# Fitting a nanobody to a CHRD domain-containing protein

A binding site built mostly from β-strands poses a problem of mixed chemistry. On this target, a CHRD domain-containing protein from Chitinophaga, the strands interspersed serines and threonines with aliphatic and aromatic side chains, while nearby loops carried glutamates. A binder had to cover the nonpolar surface without leaving polar groups stripped of water and short of partners.

Target sequence, possibly one domain of the full protein: MQKLLLLLLATYLVCSSCSKYKDDSQRRKFVSMMLDSSFIIGEDPKAVVTYADPSEENPAGFPTLLVSGFSYNKLYYTFSITSTDSLLHPGTYVSGMSGNALTLLDSSSHILSANADQGAFSLTILSVKDSTVQGEFTATLVNETSGESHQLQRGAFRTNFSRQ

Starting nanobody, 122 residues: QVQLQESGGGLVQAGGSLRLSCAKSGRGYIIQLMGWFRQAPGKEREFVAAISALDRSRNYADSVKGRFTILRDKGMNTAYLQMNSLEPEDTAVYYCAASRFFIESDSMFDFWGQGTQVTVSS

Computed backbone of the complex, before any changes:
């Protein structure tokens, strides 16, 4: 009787603790960065992982993560990386590959870019779990009109993604 | 840079069908939208259709809804415009266009094809 009651209480407590402990899909979704000296944050990015057939621009047909959204101060951001094998997994991805790029559009219509041709973009995926990816990134962005460089530091994100 | 090449234009009878293709090549840029615009002689260029890279959502001009369908491959390397129930009023040069942003404003499409002629005869 007492052992059964303790077991029922233990299972009850475990269920309560499990309901408090969320998997990654339920954690806050965001993109944040320090652009020059400005802190920028946005909520609920949109993201997709695409499993396309091999193509000229992606000869191996490796999966591509695409993430886009707006910050509170109307900065539009988009970034992509292409994996180095058949799965999207933790690791560091750099803009030397054509599938690895970051673009910002600010509220004054300035376009800041880092890709294979200009600037520098580095993204580290920290985890991929429960259709949720999180990571960190840095960049040297180039204003496409003026040629001026901008530093992006302390980039961070977590997002759900759909598969295509 | 990104380059767009249209194909599939030509002469077709009213009530007929035609399928346009747009091949994207080049690198370094992330394309969020691919779409079609058209310009008839003596008229301004007008939006026809667009498709998103993120979620395959589609948008159409009212004049083509129910008759035209925009499609893409998974990698957003090719977009298609299936045109059914064609009318003489659909006669125009059709342009493929691409945008780096989820903003369907004409001014936000940075990359354009050279255009392909579609002629609908009665």
């Amino acid at each position: 009787m007492q052992k059964l009651l303790l077991l029922l209480l233990a299972t009850y407590l475990v269920c309560s603790s499990c309901s408090k402990y969320k998997d990654d899909s339920q954690r806050r979704k965001f993109v944040s960065m320090m652009l020059d000296s400005s802190f920028i944050i946005g909520e609920d990015p949109k993201a997709v992982v695409t499993y396309a057939d091999p193509s000229e621009e992606n000869p191996a047909g490796f999966p591509t993560l695409l993430v886009s959204g707006f910050s509170y101060n109307k900065l539009y951001y988009t970034f992509s990386i292409t994996s180095t094998d058949s799965l999207l997994h933790p690791g560091t991805y750099v803009s030397g590959m054509s599938g690895n790029a970051l673009t910002l559009l600010d509220s004054s219509s300035h376009i800041l870019s880092a890709n294979a041709d200009q600037g520098a973009f580095s993204l580290t995926i920290l985890s991929v779990k429960d259709s949720t990816v999180q990571g960190e990134f840095t960049a040297t962005l180039v204003n496409e009109t003026s040629g001026e460089s901008h530093q992006l530091q302390r980039g961070a994100f977590r997002t759900n993604f759909s598969r295509q | 840079q990104v380059q767009l090449q249209e194909s599939g234009g030509g002469l077709v009878q009213a009530g007929g069908s035609l399928r346009l293709s747009c091949a994207k090549s080049g690198r370094g840029y992330i394309i969020q939208l691919m779409g079609w615009f058209r310009q008839a002689p003596g008229k301004e260029r007008e939006f026809v259709a667009a498709i998103s890279a993120l979620d395959r959502s589609r948008n159409y001009a009212d004049s083509v809804k129910g008759r035209f369908t925009i499609l893409r491959d998974k990698g957003m390397n090719t977009a298609y415009l299936q045109m059914n129930s064609l009318e003489p009023e659909d006669t125009a040069v059709y342009y493929c266009a691409a945008s780096r942003f989820f903003i369907e404003s004409d001014s936000m499409f940075d990359f354009w094809g050279q255009g392909t002629q579609v002629t609908v005869s009665s």

Residues were numbered sequentially along each chain, not by an antibody convention. Nothing was measured in a laboratory: the structures were predicted, and each effect was judged from the modelled interface. Every step made one substitution in the parent, meaning the best design up to that point.

## 1. F101L

The substitution F101L, in the nanobody's CDR3, was predicted to bind far worse than the starting design. The phenylalanine had rested against target residues Y76, T103, L105 and I111. Leucine kept Y76 and L105 but no longer reached T103 or I111.

Both side chains are hydrophobic, so the likely difference was size and shape: a broad, flat ring could span a patch of strand surface that a shorter, branched chain only partly covered. The starting design remained the parent.

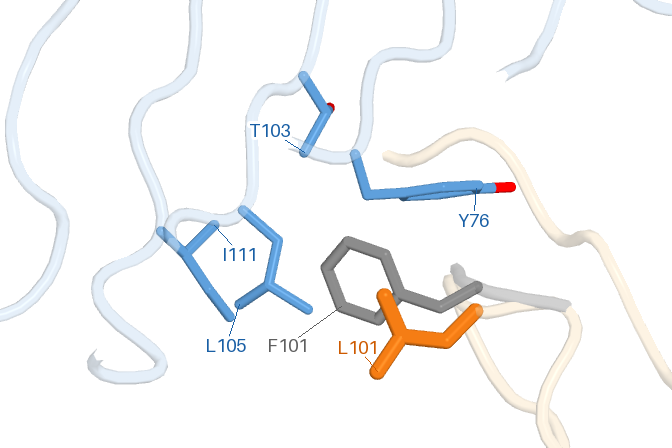
F101L is shown with target residues Y76, T103, L105 and I111, with the old side chain in gray, the new one in orange and the target's residues in blue. Here and below, any dashes link polar atoms that lie close in one sampled model; the text goes by what most predictions agree on, which may be fewer bonds.

## 2. I30V

With I30V in CDR1, computed binding went down. Isoleucine had nestled against the target's T78, F79, S80 and A101, whereas valine held on to S80 alone. Elsewhere, the binder's R56 gained packing against target Q164, and its N77 formed a hydrogen bond to target S55, but these did not make up the loss.

Valine is only one carbon smaller than isoleucine. The result suggested a close fit that needed the full reach of the longer side chain, and I30 stayed.

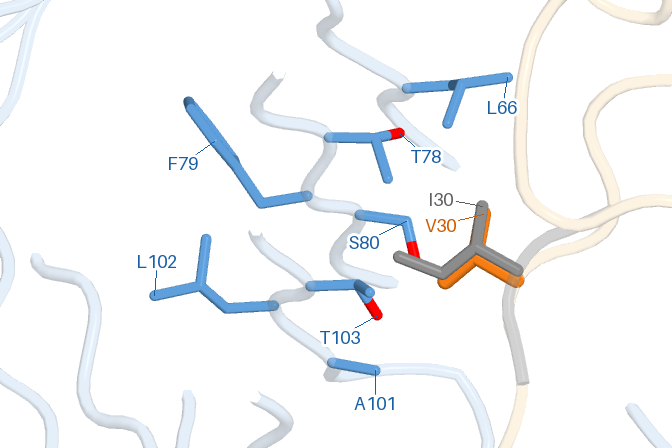
I30V is shown among target residues including T78, F79, S80 and A101.

## 3. F102G

Back in CDR3, F102G outperformed the parent in silico. The phenylalanine had both packed against target Y76 and hydrogen-bonded to it through the backbone. Glycine gave up the packing and kept the hydrogen bond. In CDR1, the binder's G28 also gained a backbone hydrogen bond to target E57.

The useful part of position 102 therefore seemed to be its main chain. Removing the bulky ring may have let the loops settle more comfortably, even at the price of a visible contact. F102G was carried forward.

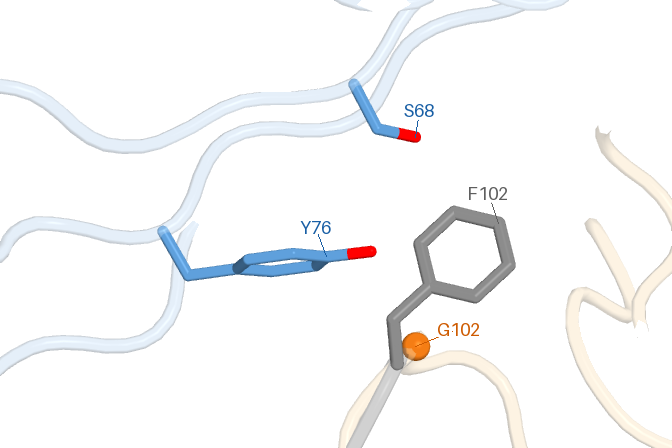
F102G is shown beside target residues S68 and Y76.

## 4. Y29R

The CDR1 substitution Y29R left predicted binding about the same. Tyrosine had only grazed the target's E57, N115 and D117, while arginine formed a salt bridge with D117. At the same time, the binder's R27 lost its packing against target S98, and its Q32 lost a hydrogen bond to target Y76 that was present in the parent.

Those losses may have offset the new ion pair. A salt bridge at the edge of an interface also often contributes little, because water already solvates both charges well. The parent kept Y29.

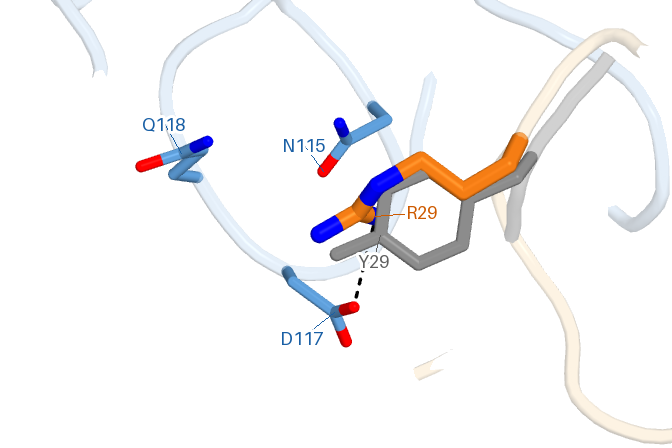
Y29R is shown with target residues N115, D117 and Q118.

## 5. Q32F

Q32F, also in CDR1, was predicted to impair binding. The parent's glutamine had hydrogen-bonded to target S68, Y76 and T78, all hydroxyl-bearing residues. Phenylalanine replaced that network with packing against L66 and T78.

The surroundings shifted too. The binder's I30 lost target F79 and A101 and touched G99 instead, its R100 made a backbone hydrogen bond to target T78, and its I103 met target Y76. The ring probably cost the design twice, by depriving the hydroxyls of a partner and by disturbing the fit of I30. It was not kept.

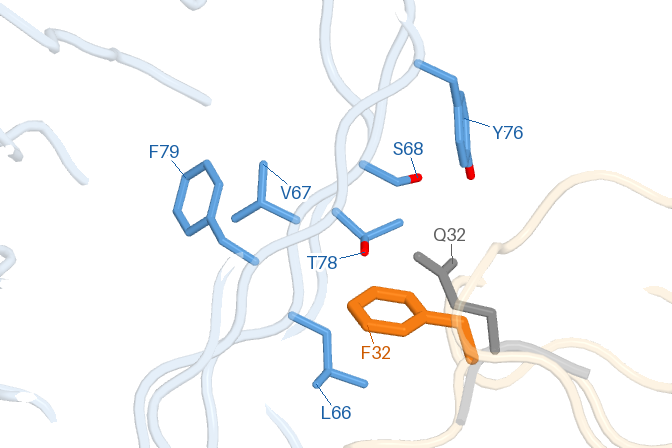
Q32F is shown among target residues including L66, S68, Y76 and T78.

## 6. D55S

In CDR2, D55S ranked worse than the parent. Aspartate had made only a glancing contact with target Q164, and serine had no persistent contact at all. The neighboring binder residue, L54, gained packing against target A47.

These small changes did not explain the decline. The aspartate may have helped shape the loop, or its charge may have suited the nearby target K46, but neither idea was established. D55 was retained.

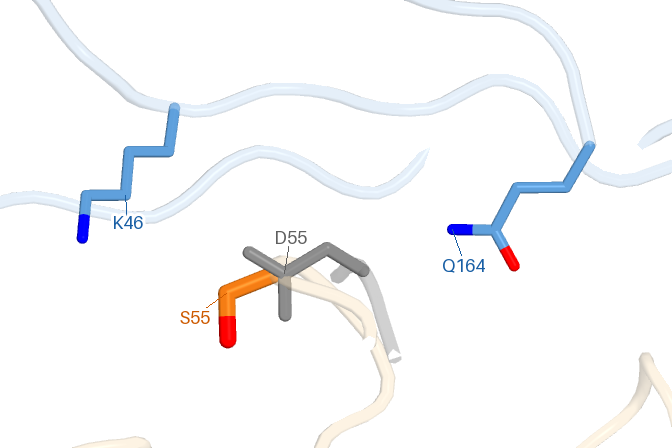
D55S is shown with target residues K46 and Q164.

## 7. Y29I

Y29I made no appreciable difference to computed binding. Isoleucine brushed the target's E57 and N115, much as tyrosine had, and lacked the faint contact with D117.

Aromatic, positively charged and aliphatic side chains had now performed alike at this CDR1 position. It appeared to lie on the rim of the interface, where little depended on the side chain, even though the adjacent I30 was sensitive to a single carbon. The parent was unchanged.

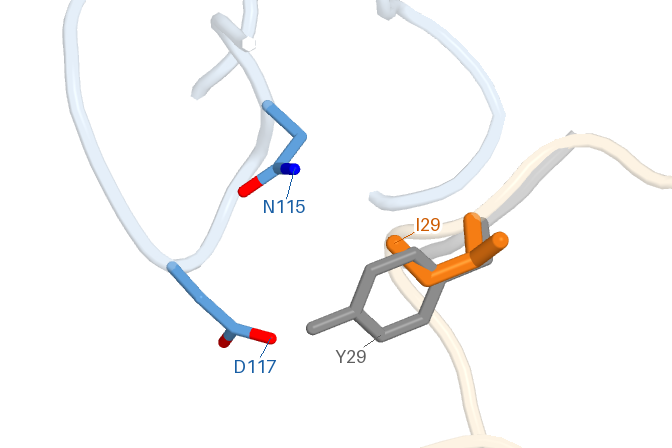
Y29I is shown near target residues N115 and D117.

## 8. R27E

After R27E in CDR1, computed binding fell steeply. The arginine had lain against target E57 and S98. The glutamate variant could not be placed on the target with confidence, so its contacts could not be read.

Electrostatics offered a plausible reason. The substitution turned a positive charge into a negative one beside the target loop carrying E56 and E57, where repulsion would be expected. Glutamate also had less length to offer for packing, and the two effects could not be separated. R27 stayed.

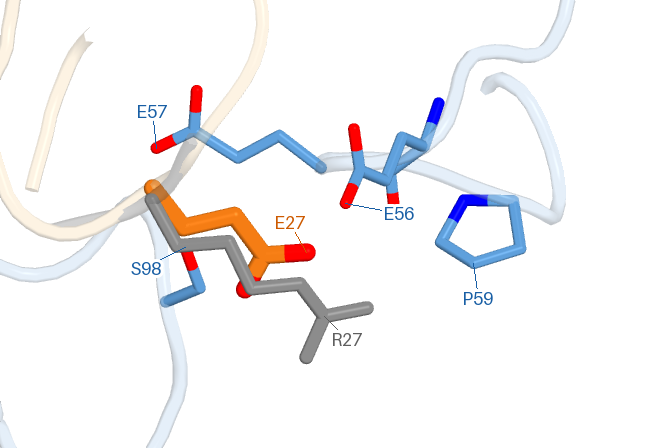
R27E, with the variant laid onto the parent's pose, is shown near target residues E56, E57, P59 and S98.

## 9. G102N

The CDR3 variant G102N ranked about level with the parent. Asparagine made the same backbone hydrogen bond to target Y76 as glycine, and its side chain added no steady contact.

This refined the lesson of step 3. Glycine's unusual flexibility was apparently not required, since a modest polar residue served as well. The hydrogen bond survived with every residue tried here, and only the bulky phenylalanine fared worse. G102 remained in the parent.

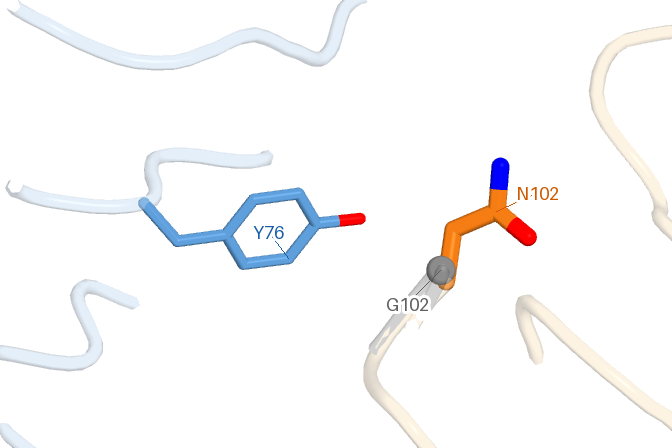
G102N is shown beside target residue Y76.

## 10. I30N

I30N was predicted to bind far worse than the parent. Isoleucine had joined CDR1 to the target's T78, F79, S80 and A101, but with asparagine no reliable binding arrangement emerged.

Asparagine is roughly comparable in size, yet its amide is costly to remove from water unless hydrogen-bond partners are well placed. Taken with I30V, this suggested that the position needed both nonpolar character and enough reach. I30 was kept again.

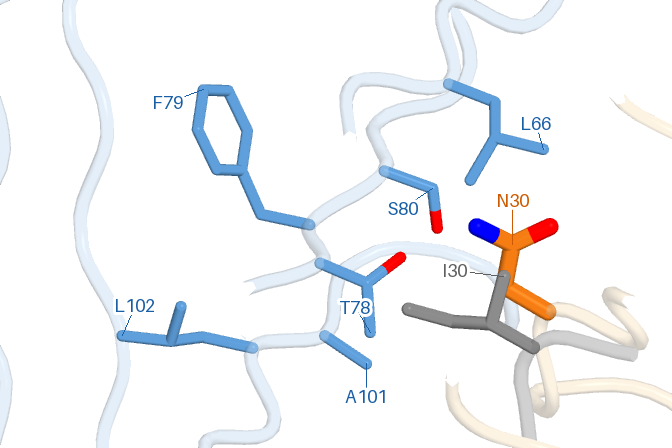
I30N, with the variant laid onto the parent's pose, is shown among target residues including T78, F79, S80 and A101.

## 11. L54T

The CDR2 substitution L54T underperformed in silico. Leucine had packed against target K46 and L66. Threonine kept L66 but exchanged K46 for V48, and the binder's Q32 lost its hydrogen bond to target S68.

A lysine's long hydrocarbon stem can be a good packing surface for leucine. The shorter, more polar threonine probably covered this area less well, and the change also seemed to reach the polar network around Q32. The parent retained L54.

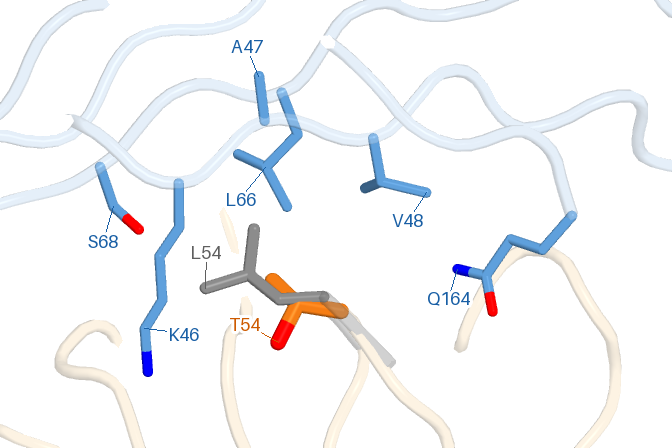
L54T is shown among target residues including K46, V48, L66 and S68.

## 12. Q32E

Computed binding went up with Q32E in CDR1. Glutamate preserved the hydrogen bonds that glutamine had made to target S68, Y76 and T78, and it also packed against Y76. The binder's I103, in CDR3, gained packing against the same tyrosine.

The two side chains have nearly the same shape, but a charged carboxylate is a stronger hydrogen-bond acceptor than an amide, which plausibly suited a cluster of hydroxyl donors. That reading also fitted Q32F, whose ring could not make these bonds. Q32E joined F102G in the new parent.

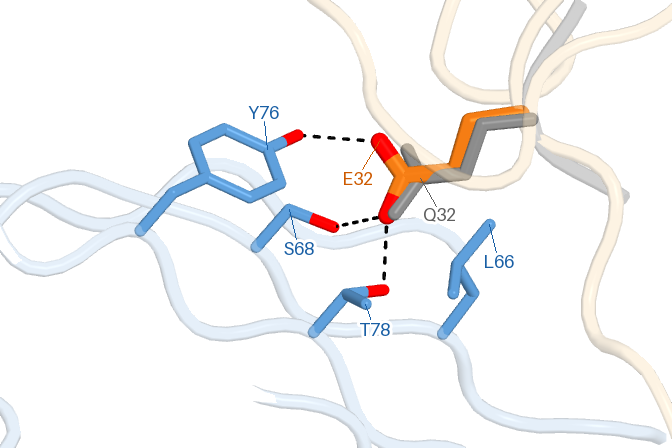
Q32E is shown with target residues L66, S68, Y76 and T78.

## 13. E104W

E104W, in CDR3, was predicted to improve binding. Neither glutamate nor tryptophan made a lasting contact with the target. The new interaction lay in CDR1, where the binder's G26 formed a backbone hydrogen bond to target E56.

Contacts at position 104 thus could not account for the gain. Tryptophan may have changed how CDR3 was supported, or losing a negative charge may have eased the approach to a site bordered by glutamates, but both remained conjecture. E104W was carried forward.

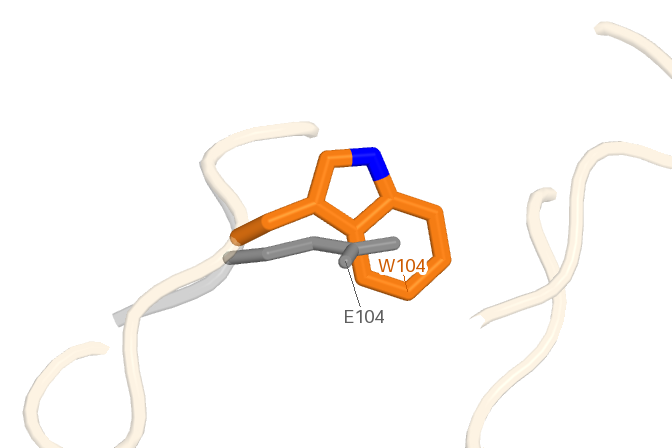
E104W is shown with no target residue close enough to be drawn.

## 14. R58T

Predicted binding was essentially unchanged by R58T. This CDR2 position did not engage the target steadily with either arginine or threonine.

Removing a positive charge here had no evident cost, which suggested that the value of an arginine depended on its surroundings: the binder's R27 lay against an acidic target loop, while R58 had no such partner. The parent kept R58.

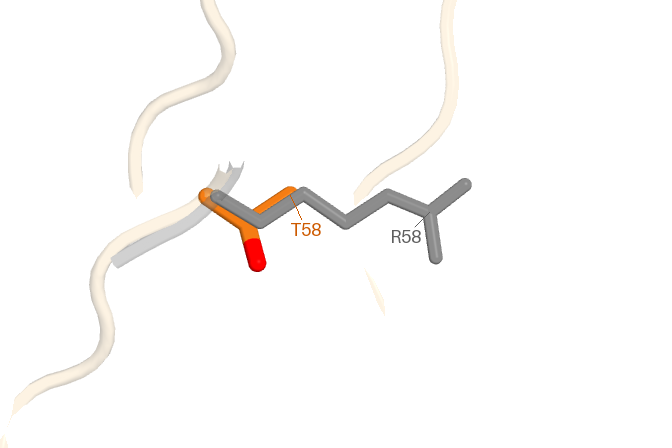
R58T is shown with no target residue near enough to appear.

## 15. F101Q

The CDR3 substitution F101Q ranked worse than the parent. Like leucine in step 1, glutamine maintained packing against target Y76 and L105 but lost T103 and I111. The binder's E32 gained packing against target T78, which did not compensate.

A nonpolar and a polar replacement had lost the same part of the patch, supporting the inference that the ring's breadth mattered. The smaller penalty here did not show that glutamine was preferable to leucine, because the two were tested in different parents. F101 stayed.

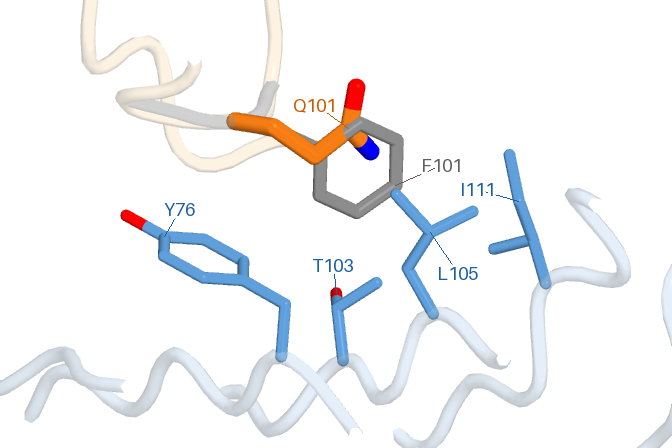
F101Q is shown with target residues Y76, T103, L105 and I111.

## The resulting design

The best design carried Q32E, F102G and E104W. It was predicted to bind far better than the starting nanobody, and its interface was modelled with confidence.

Final sequence: QVQLQESGGGLVQAGGSLRLSCAKSGRGYIIELMGWFRQAPGKEREFVAAISALDRSRNYADSVKGRFTILRDKGMNTAYLQMNSLEPEDTAVYYCAASRFGIWSDSMFDFWGQGTQVTVSS

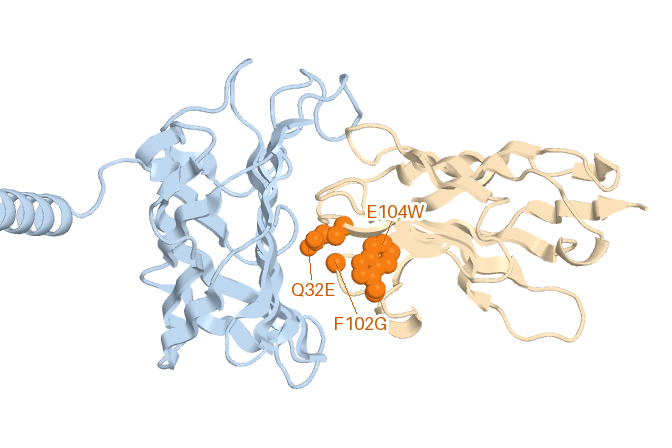
The whole final complex is shown with the target in pale blue, the binder in pale orange and the side chains that differ from the start as orange spheres.

## What the predictions favored for this target

The predictions favored well-fitted nonpolar side chains around a polar center. On the binder, that meant isoleucine at 30 against target T78, F79, S80 and A101, phenylalanine at 101 across target Y76, T103, L105 and I111, and leucine at 54 against target K46 and L66. Among these anchors, glutamate at binder position 32 was the preferred partner for the target hydroxyls of S68, Y76 and T78.

At the acidic target loop, the models favored keeping the binder's R27, alongside backbone hydrogen bonds from its G26 and G28 to target E56 and E57. Binder position 102 did best with a small or modest side chain, its backbone bonded to target Y76. The binder's D55 and W104 were favored for reasons the contacts left unclear, while positions 29 and 58 tolerated the replacements tried. The binder's R100 paired with target E144, and its A53, R72 and K74 held target Q164, although none of these positions was varied.

The changes to avoid, according to the predictions, were smaller or more polar side chains at binder positions 30, 54 and 101, phenylalanine at 32 or 102, and a negative charge at 27 beside the target's glutamates.